# Mutations in a nanobody directed at a HEPN domain-containing protein

The site on this HEPN domain-containing protein mixes nonpolar and aromatic side chains with polar and charged ones, spread over helices and a short loop. A nanobody must cover the nonpolar surface while accommodating the polar groups from which it displaces water. All structures and outcomes described here are computed predictions about the interface, not measurements.

Target sequence: MKAIDDLSEKAQRFLATATKAIEIGDYDSCASRCYYAMFFMAEAALLTKGLTASSHKGVLSLFSQHFVRAGIFPRSMGRLLNDAYDKRVIGDYGIGLMLDPNEVQQLLIDAQAFVQSVSAYLEQWKQNQETNSAN

Starting nanobody: QLQLQESGPGLVKPSETLSLTCTVSGGSVSSPNYHWGWIRQPPGKGLEWIGHILGLGFTDYNPSLENRVTISVDTSKNQFSLKLSSVTAADTAVYYCARGSFFGPRGDHRGQGTLVTVSS

Backbone model:
Amino acid sequence: MKAIDDLSEKAQRFLATATKAIEIGDYDSCASRCYYAMFFMAEAALLTKGLTASSHKGVLSLFSQHFVRAGIFPRSMGRLLNDAYDKRVIGDYGIGLMLDPNEVQQLLIDAQAFVQSVSAYLEQWKQNQETNSAN
Amino acid sequence: QLQLQESGPGLVKPSETLSLTCTVSGGSVSSPNYHWGWIRQPPGKGLEWIGHILGLGFTDYNPSLENRVTISVDTSKNQFSLKLSSVTAADTAVYYCARGSFFGPRGDHRGQGTLVTVSS
């Protein structure tokens, strides 16, 4: 419970940072922060099933398997997380590729929606845990 | 109380686009708690899931239909819609709009359904 809440709070802070980065035209930083925000929420979701991974690709793989392929989240959320991972590599490591500002602006919108959607899942999961305990 | 109401033409010509709207009352289509979907039942056959949209815009479509399907939300009218392109007689069915949640049964609330016939 505390680890899920800590990851959710961290995701919100990263989205706030991403918003400030895009306002000053730092698209690399914005893309990186958007990915990490979604990554922390994916980790939080995995914890509701008792799952963790030691790598970024491990988290993405488990999230795909246990949430997207399982039908809990739409396939477009899985695609978003993978696409954001690719943009994070460009943004963090400066590999010489320029990110399209329009794509980064859309990524920020989509990352905010991703975090809100997983937050709604986490809230319903918490309510189900309380109901099951009371029964 | 949640109510879902399908609307749209009951007759569509082959090769055209089937277009339906679901009006939601007693809830919000933009809520992140729910997904809004379409299912159909061809005459004499079982229910077929078409797809759904999570309230914040994420979509999932039946792979057999995904090249022809678009589901969208209009938050200002509290509606969501279905467009199915390039229809044939095989697309004749009763179409239902539906709401689902992360832990509830799929399509735990649905409308009364509307018959759409694809015919010349």
């Amino acid at each position: 419970m505390k680890a899920i809440d800590d990851l959710s709070e961290k995701a919100q802070r990263f989205l706030a940072t991403a918003t400030k980065a895009i306002e000053i035209g730092d698209y690399d930083s914005c893309a990186s922060r958007c990915y990490y925000a979604m990554f922390f929420m994916a980790e939080a979701a995995l914890l509701t099933k008792g799952l963790t991974a030691s790598s970024h690709k491990g988290v993405l793989s488990l999230f795909s398997q246990h949430f997207v392929r399982a039908g809990i989240f739409p396939r477009s959320m899985g695609r978003l997380l993978n696409d954001a991972y690719d943009k994070r590599v460009i943004g963090d490591y400066g590999i010489g590729l320029m990110l399209d500002p329009n794509e980064v602006q859309q990524l920020l919108i989509d990352a905010q929606a991703f975090v809100q959607s997983v937050s709604a899942y986490l809230e319903q999961w918490k309510q189900n845990q309380e109901t099951n305990s009371a029964n | 109380q949640l109510q879902l109401q399908e609307s749209g033409p009951g007759l569509v010509k082959p090769s055209e686009t089937l277009s339906l709207t679901c009006t939601v009352s007693g809830g919000s289509v933009s809520s992140p708690n729910y997904h809004w979907g379409w299912i159909r039942q061809p005459p004499g056959k079982g229910l077929e899931w078409i797809g759904h949209i999570l309230g914040l815009g994420f979509t999932d479509y039946n792979p057999s239909l995904e090249n022809r399907v678009t589901i969208s939300v209009d938050t200002s009218k509290n509606q969501f819609s279905l467009k199915l392109s390039s229809v044939t007689a095989a697309d004749t069915a009763v179409y239902y709009c539906a709401r689902g949640s992360f832990f509830g049964p799929r399509g735990d609330h649905r409308g009364q359904g509307t018959l759409v016939t694809v015919s010349s």

Numbering is sequential along each chain, with no antibody scheme. All mutations are in the nanobody. Each variant is made from and compared with the reference, the best design so far.

1. Variant Phe102→Leu behaves in the model as a severely compromised binder. In the reference, this CDR3 ring lies against target Phe73, Ala120, Tyr121 and Gln124, spanning the loop and a helix. The variant cannot be placed reliably, which suggests that a smaller, branched side chain fills this space poorly.

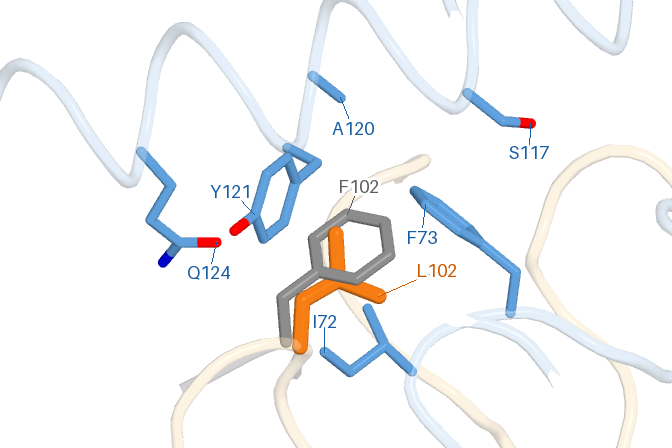
Phe102→Leu, with the old side chain gray, the new one orange, and target residues including Phe73, Ala120, Tyr121 and Gln124 blue. Here and below, any dashes link polar atoms that lie close in one sampled model; the text counts only contacts that most of the models share.

2. Leu56→Gly with Phe103→Leu yields a binder predicted to grip the target far less firmly than the reference. Leu56 in CDR2 originally touches target Ala113 and Gln116, while Phe103 in CDR3 meets target Tyr121, Gln124 and Trp125. No dependable complex emerges. Both mutations remove nonpolar surface, and either could be responsible.

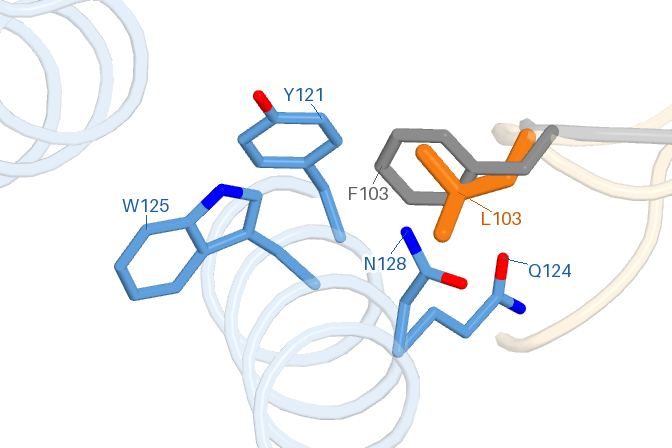
Phe103→Leu beside target Tyr121, Gln124 and Trp125.

3. In the mutant combining Asn33→Tyr and Leu54→Asp, predicted binding is greatly diminished. The reference has a hydrogen bond from the backbone of Asn33 in CDR1 to target Gln124, and Leu54 in CDR2 rests on target Pro74. The variant's placement is uncertain. A carboxylate beside the nonpolar proline is a plausible liability, but the tyrosine may also contribute.

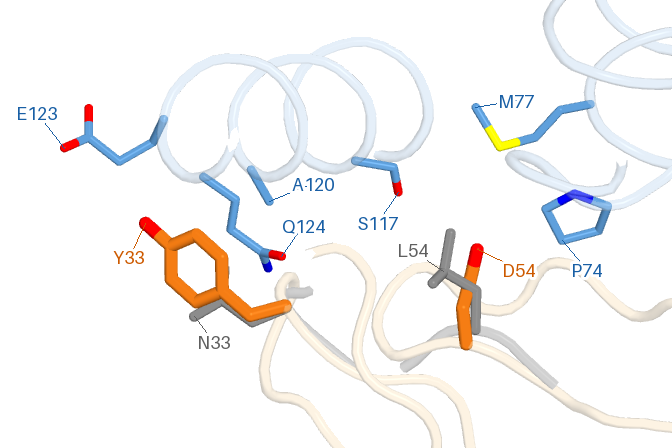
Leu54→Asp and Asn33→Tyr, overlaid on the reference pose near target Pro74, Met77 and Gln124.

4. With Asp60→Asn, binding to the target drops sharply, per the model. Asp60 in CDR2 sits against target Pro74 and Arg75 and forms a salt bridge with the arginine. Asparagine is similar in size but neutral, and the variant has no well-defined binding mode, so the charge probably matters.

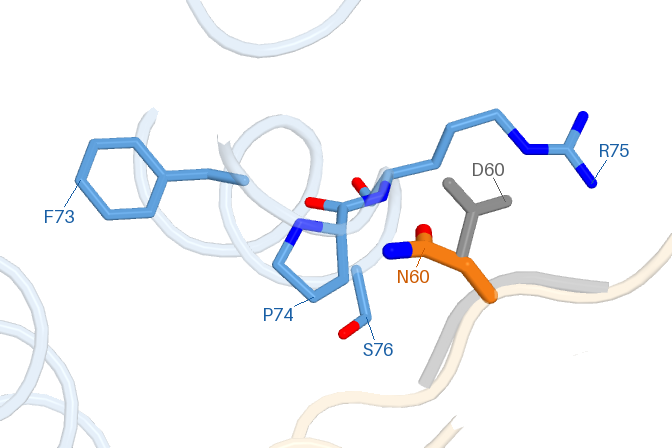
Asp60→Asn, overlaid on the reference pose near target Pro74 and Arg75.

5. All told, the variant with Pro32→Trp and Phe58→His is predicted to bind much more weakly. Pro32 in CDR1 originally touches target Ala120, and Phe58 in CDR2 nestles among target Pro74, Ser76, Met77, Leu80, Ala113 and Phe114. No reliable arrangement is found. Polar histidine may suit this largely hydrophobic patch poorly, although its effect is not separated from the tryptophan's.

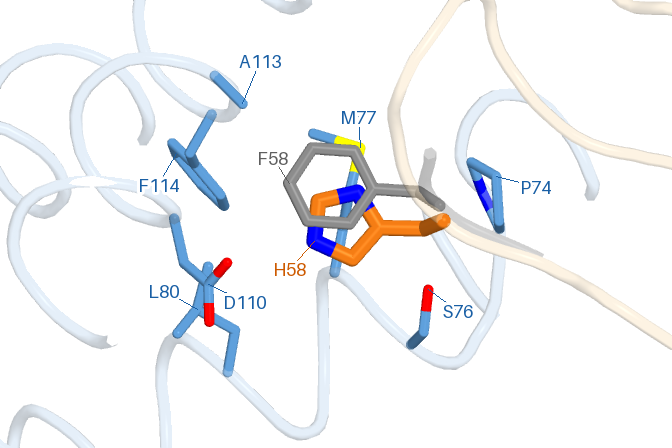
Phe58→His, overlaid on the reference pose among target Pro74, Met77, Leu80 and Phe114.

6. Variant Asn33→Phe behaves in the model as an improved binder. Where Asn33 offers a backbone hydrogen bond to target Gln124, the phenylalanine lies along target Ala120, Glu123 and Gln124. In this background, the gain may come from covering the alanine and the carbon portions of the polar side chains. This variant becomes the reference.

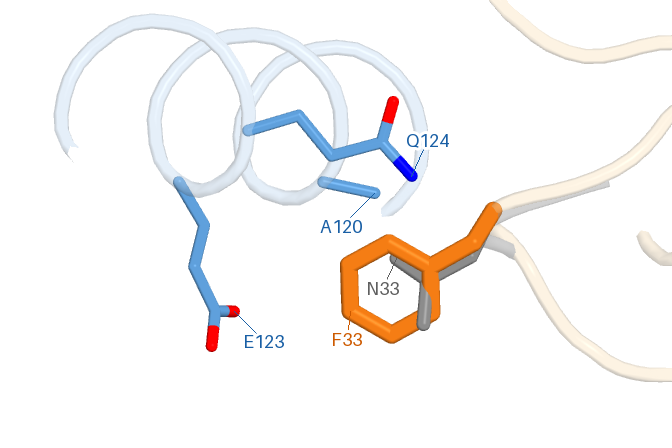
Asn33→Phe beside target Ala120, Glu123 and Gln124.

7. Leu54→Gly with Asp60→Glu yields a binder expected to hold the target far less firmly. Both original residues touch target Pro74, and the aspartate also pairs with target Arg75. The variant cannot be positioned with confidence. Glycine removes a nonpolar contact, while glutamate keeps the charge but extends its reach, and either might upset the fit.

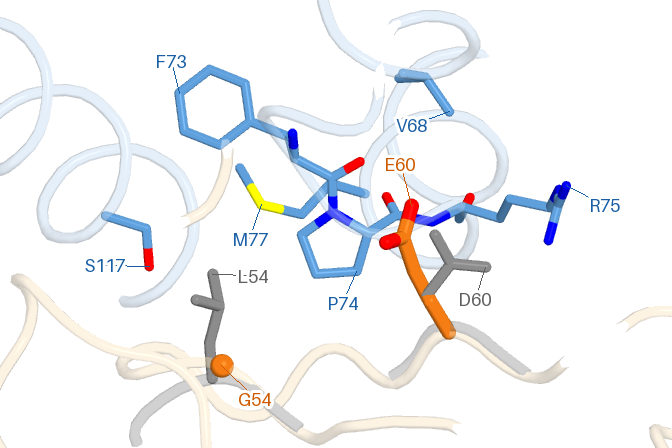
Asp60→Glu and Leu54→Gly, overlaid on the reference pose near target Pro74, Arg75 and Met77.

8. In mutant Pro32→Trp, computed binding is greatly diminished. The compact proline sits against target Ala120, whereas the tryptophan variant has no trustworthy placement. Excess bulk or an altered CDR1 shape could explain this. Because this mutation is damaging alone, variant 5 cannot establish the cost of histidine at position 58.

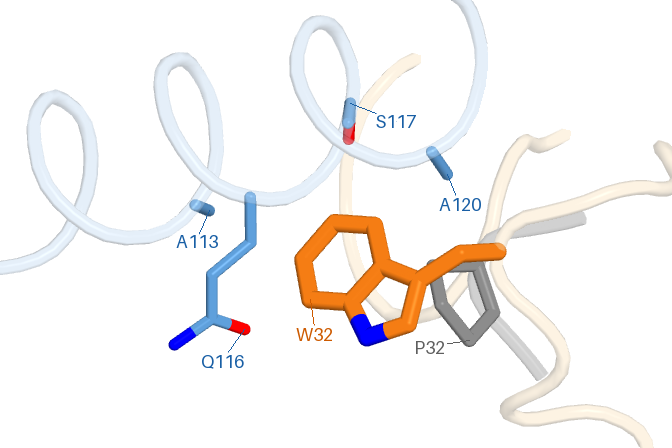
Pro32→Trp, overlaid on the reference pose near target Gln116, Ser117 and Ala120.

9. With Phe58→Val, modelled binding drops steeply. The reference ring occupies the patch formed around target Met77, Leu80 and Phe114, and the variant gives no convincing complex. Valine is also nonpolar, so the patch appears to need the reach or flat shape of the ring as well.

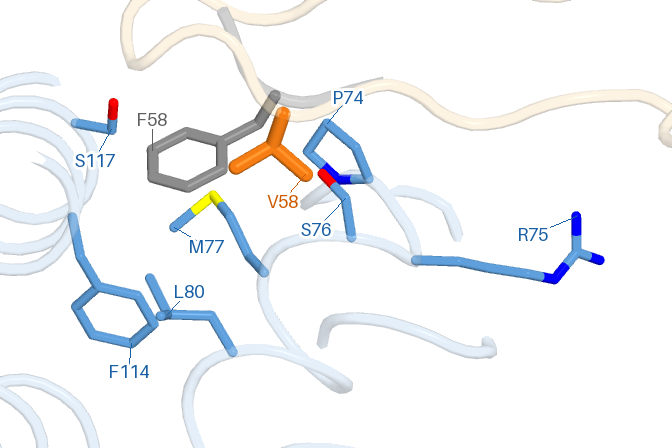
Phe58→Val, overlaid on the reference pose among target Pro74, Met77, Leu80 and Phe114.

10. Overall, the Gly55→Asn variant is predicted to bind more strongly. Gly55 in CDR2 has no persistent contact, but asparagine hydrogen-bonds to target Gln116 and Ser117 and to the backbone of target Ala113. Nearby, nanobody Pro32 gains contact with target Gln116, nanobody Leu56 leaves target Ala113 and Gln116, and nanobody Phe58 leaves target Ser76. The new interactions apparently outweigh these losses. The reference now carries Phe33 and Asn55.

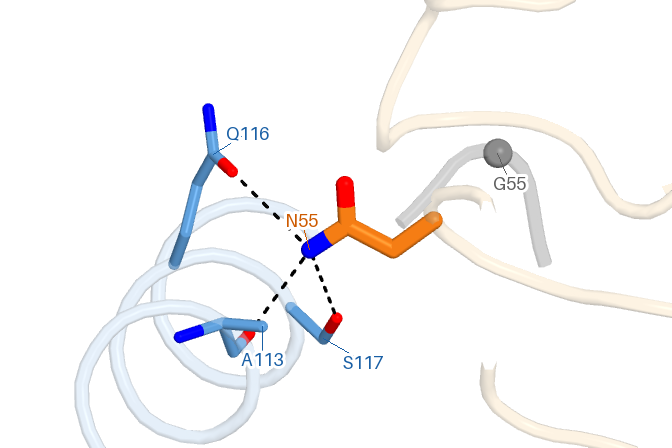
Gly55→Asn beside target Ala113, Gln116 and Ser117.

11. The variant with Leu54→Asp and Phe103→Leu behaves in the model as a much poorer binder. The reference sets Leu54 against target Pro74 and Phe103 against target Tyr121, Gln124 and Trp125, but the variant's geometry is unresolved. Both mutations appear in earlier unfavorable pairs, and neither is isolated here.

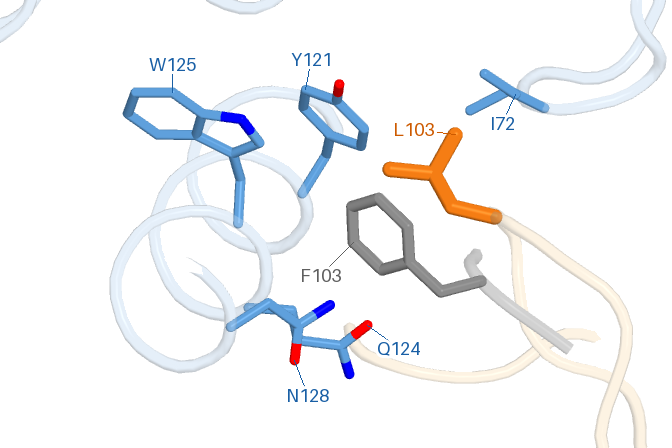
Phe103→Leu, overlaid on the reference pose near target Tyr121, Gln124 and Trp125.

12. Thr59→Ala yields a binder with a far weaker predicted grip. In CDR2, the backbone of Thr59 hydrogen-bonds to both the backbone and the side chain of target Ser76. Alanine loses the backbone-to-backbone bond and keeps the other. The β-branched threonine may hold its strand in a suitable shape, though the contacts only partly explain so large an effect.

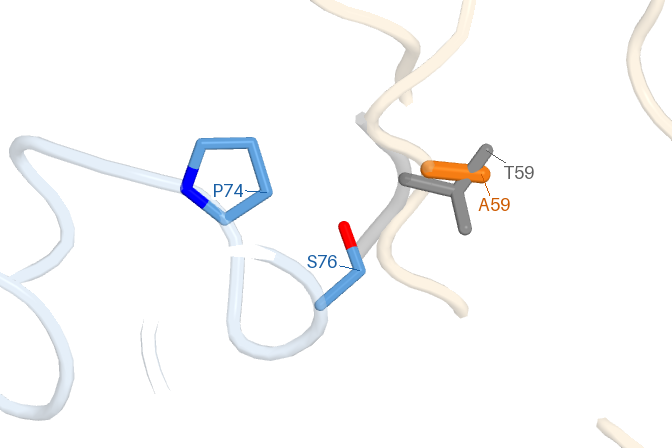
Thr59→Ala beside target Pro74 and Ser76.

13. In mutant Leu54→Glu, predicted binding is severely reduced. Leucine covers target Pro74, and with glutamate no reliable binding mode remains. This single mutation suggests that the position needs nonpolar bulk, consistent with the paired variants that put aspartate or glycine there.

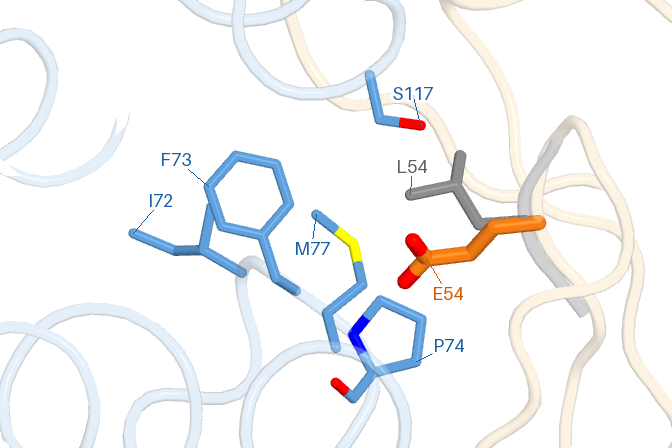
Leu54→Glu, overlaid on the reference pose near target Phe73, Pro74 and Met77.

14. With the reversion Phe33→Asn, binding holds roughly steady, per the model. The ring's contacts with target Ala120, Glu123 and Gln124 give way to a hydrogen bond with that glutamine. The advantage seen in variant 6 may therefore depend on the background, which now includes nanobody Asn55. The reference keeps Phe33.

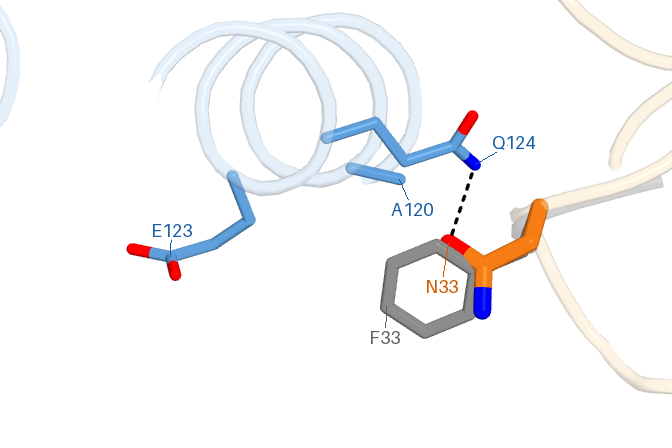
Phe33→Asn beside target Ala120, Glu123 and Gln124.

15. All told, the variant with Gly57→Arg and Gly104→Asn is computed to bind more strongly. Gly57 in CDR2 only grazes target Ser76, whereas arginine forms a salt bridge with target Asp110 and lies against target Ala113. Position 104 in CDR3 has no lasting contact before or after, but nanobody Phe102 gains contact with target Ile72, and nanobody Pro105 with target Gly71. The salt bridge is a plausible cause, as is a reshaped CDR3, and the two are not separated. Both mutations enter the reference.

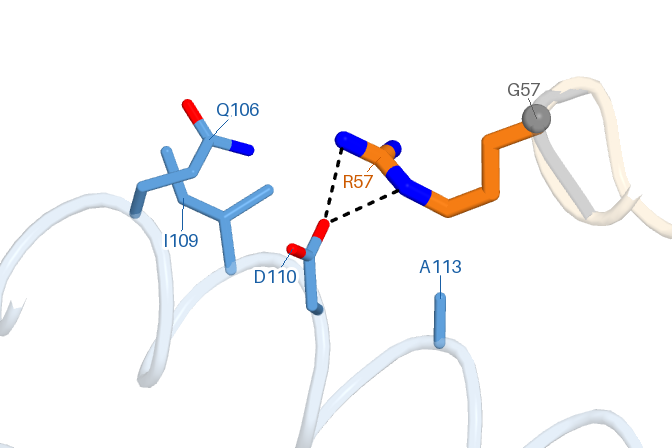
Gly57→Arg beside target Gln106, Ile109, Asp110 and Ala113.

16. The variant with Asp60→Gln and Phe102→Trp behaves in the model as a heavily compromised binder. Glutamine still touches target Pro74 and hydrogen-bonds to the backbone of target Arg75, but loses the salt bridge and packing with that arginine. Tryptophan retains the phenylalanine's contacts except target Ala120. Also lost are the hydrogen bond from nanobody His35 to the backbone of target Ile72, the backbone pairing of nanobody Thr59 with target Ser76, and the contact of nanobody Pro105 with target Gly71. The missing charge echoes variant 4, although the larger ring may also disturb the fit.

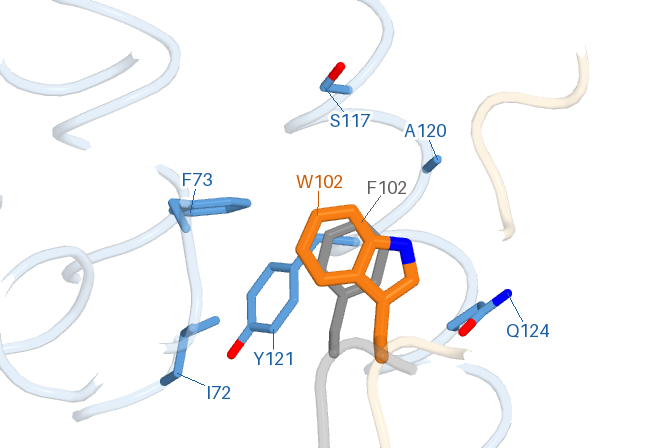
Phe102→Trp among target Ile72, Phe73, Ala120, Tyr121 and Gln124.

The best design is variant 15, which carries Asn33→Phe, Gly55→Asn, Gly57→Arg and Gly104→Asn. It is predicted to bind far better than the starting nanobody, and its interface is modelled with confidence.

Final nanobody: QLQLQESGPGLVKPSETLSLTCTVSGGSVSSPFYHWGWIRQPPGKGLEWIGHILNLRFTDYNPSLENRVTISVDTSKNQFSLKLSSVTAADTAVYYCARGSFFNPRGDHRGQGTLVTVSS

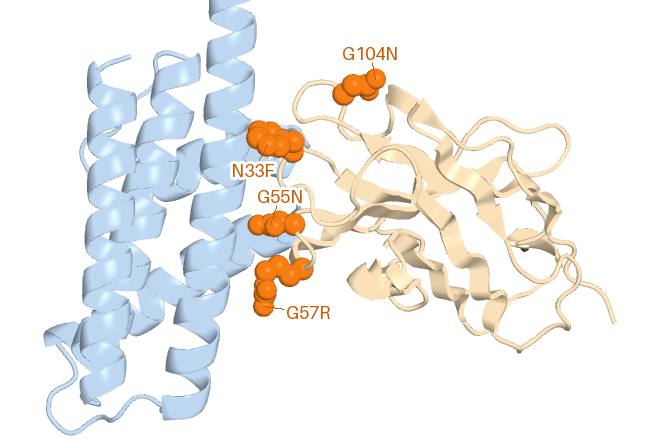
The final complex, with the target pale blue, the nanobody pale orange, and side chains that differ from the start as orange spheres.

The predictions favor a binder that covers the target's nonpolar patches with closely fitting side chains. Nanobody Phe58 sits against target Met77, Leu80 and Phe114, nanobody Phe102 spans target Phe73 and Tyr121, and nanobody Leu54 covers target Pro74. An aromatic residue at nanobody position 103, beside target Trp125, probably helps too, though it is never varied alone.

Around these patches, the predictions favor matched polar groups. Target Arg75 pairs with nanobody Asp60 and framework Glu66, and target Ser76 with the backbone of nanobody Thr59. An amide at nanobody position 55 suits target Gln116 and Ser117. Nanobody Arg57, assessed only together with Asn104, complements target Asp110. Nanobody position 33 accepts either phenylalanine or asparagine once Asn55 is present. In the nanobody, the predictions argue against smaller aliphatic residues at 58 or 102, an acidic residue at 54, loss of the charge at 60, alanine at 59 and tryptophan at 32.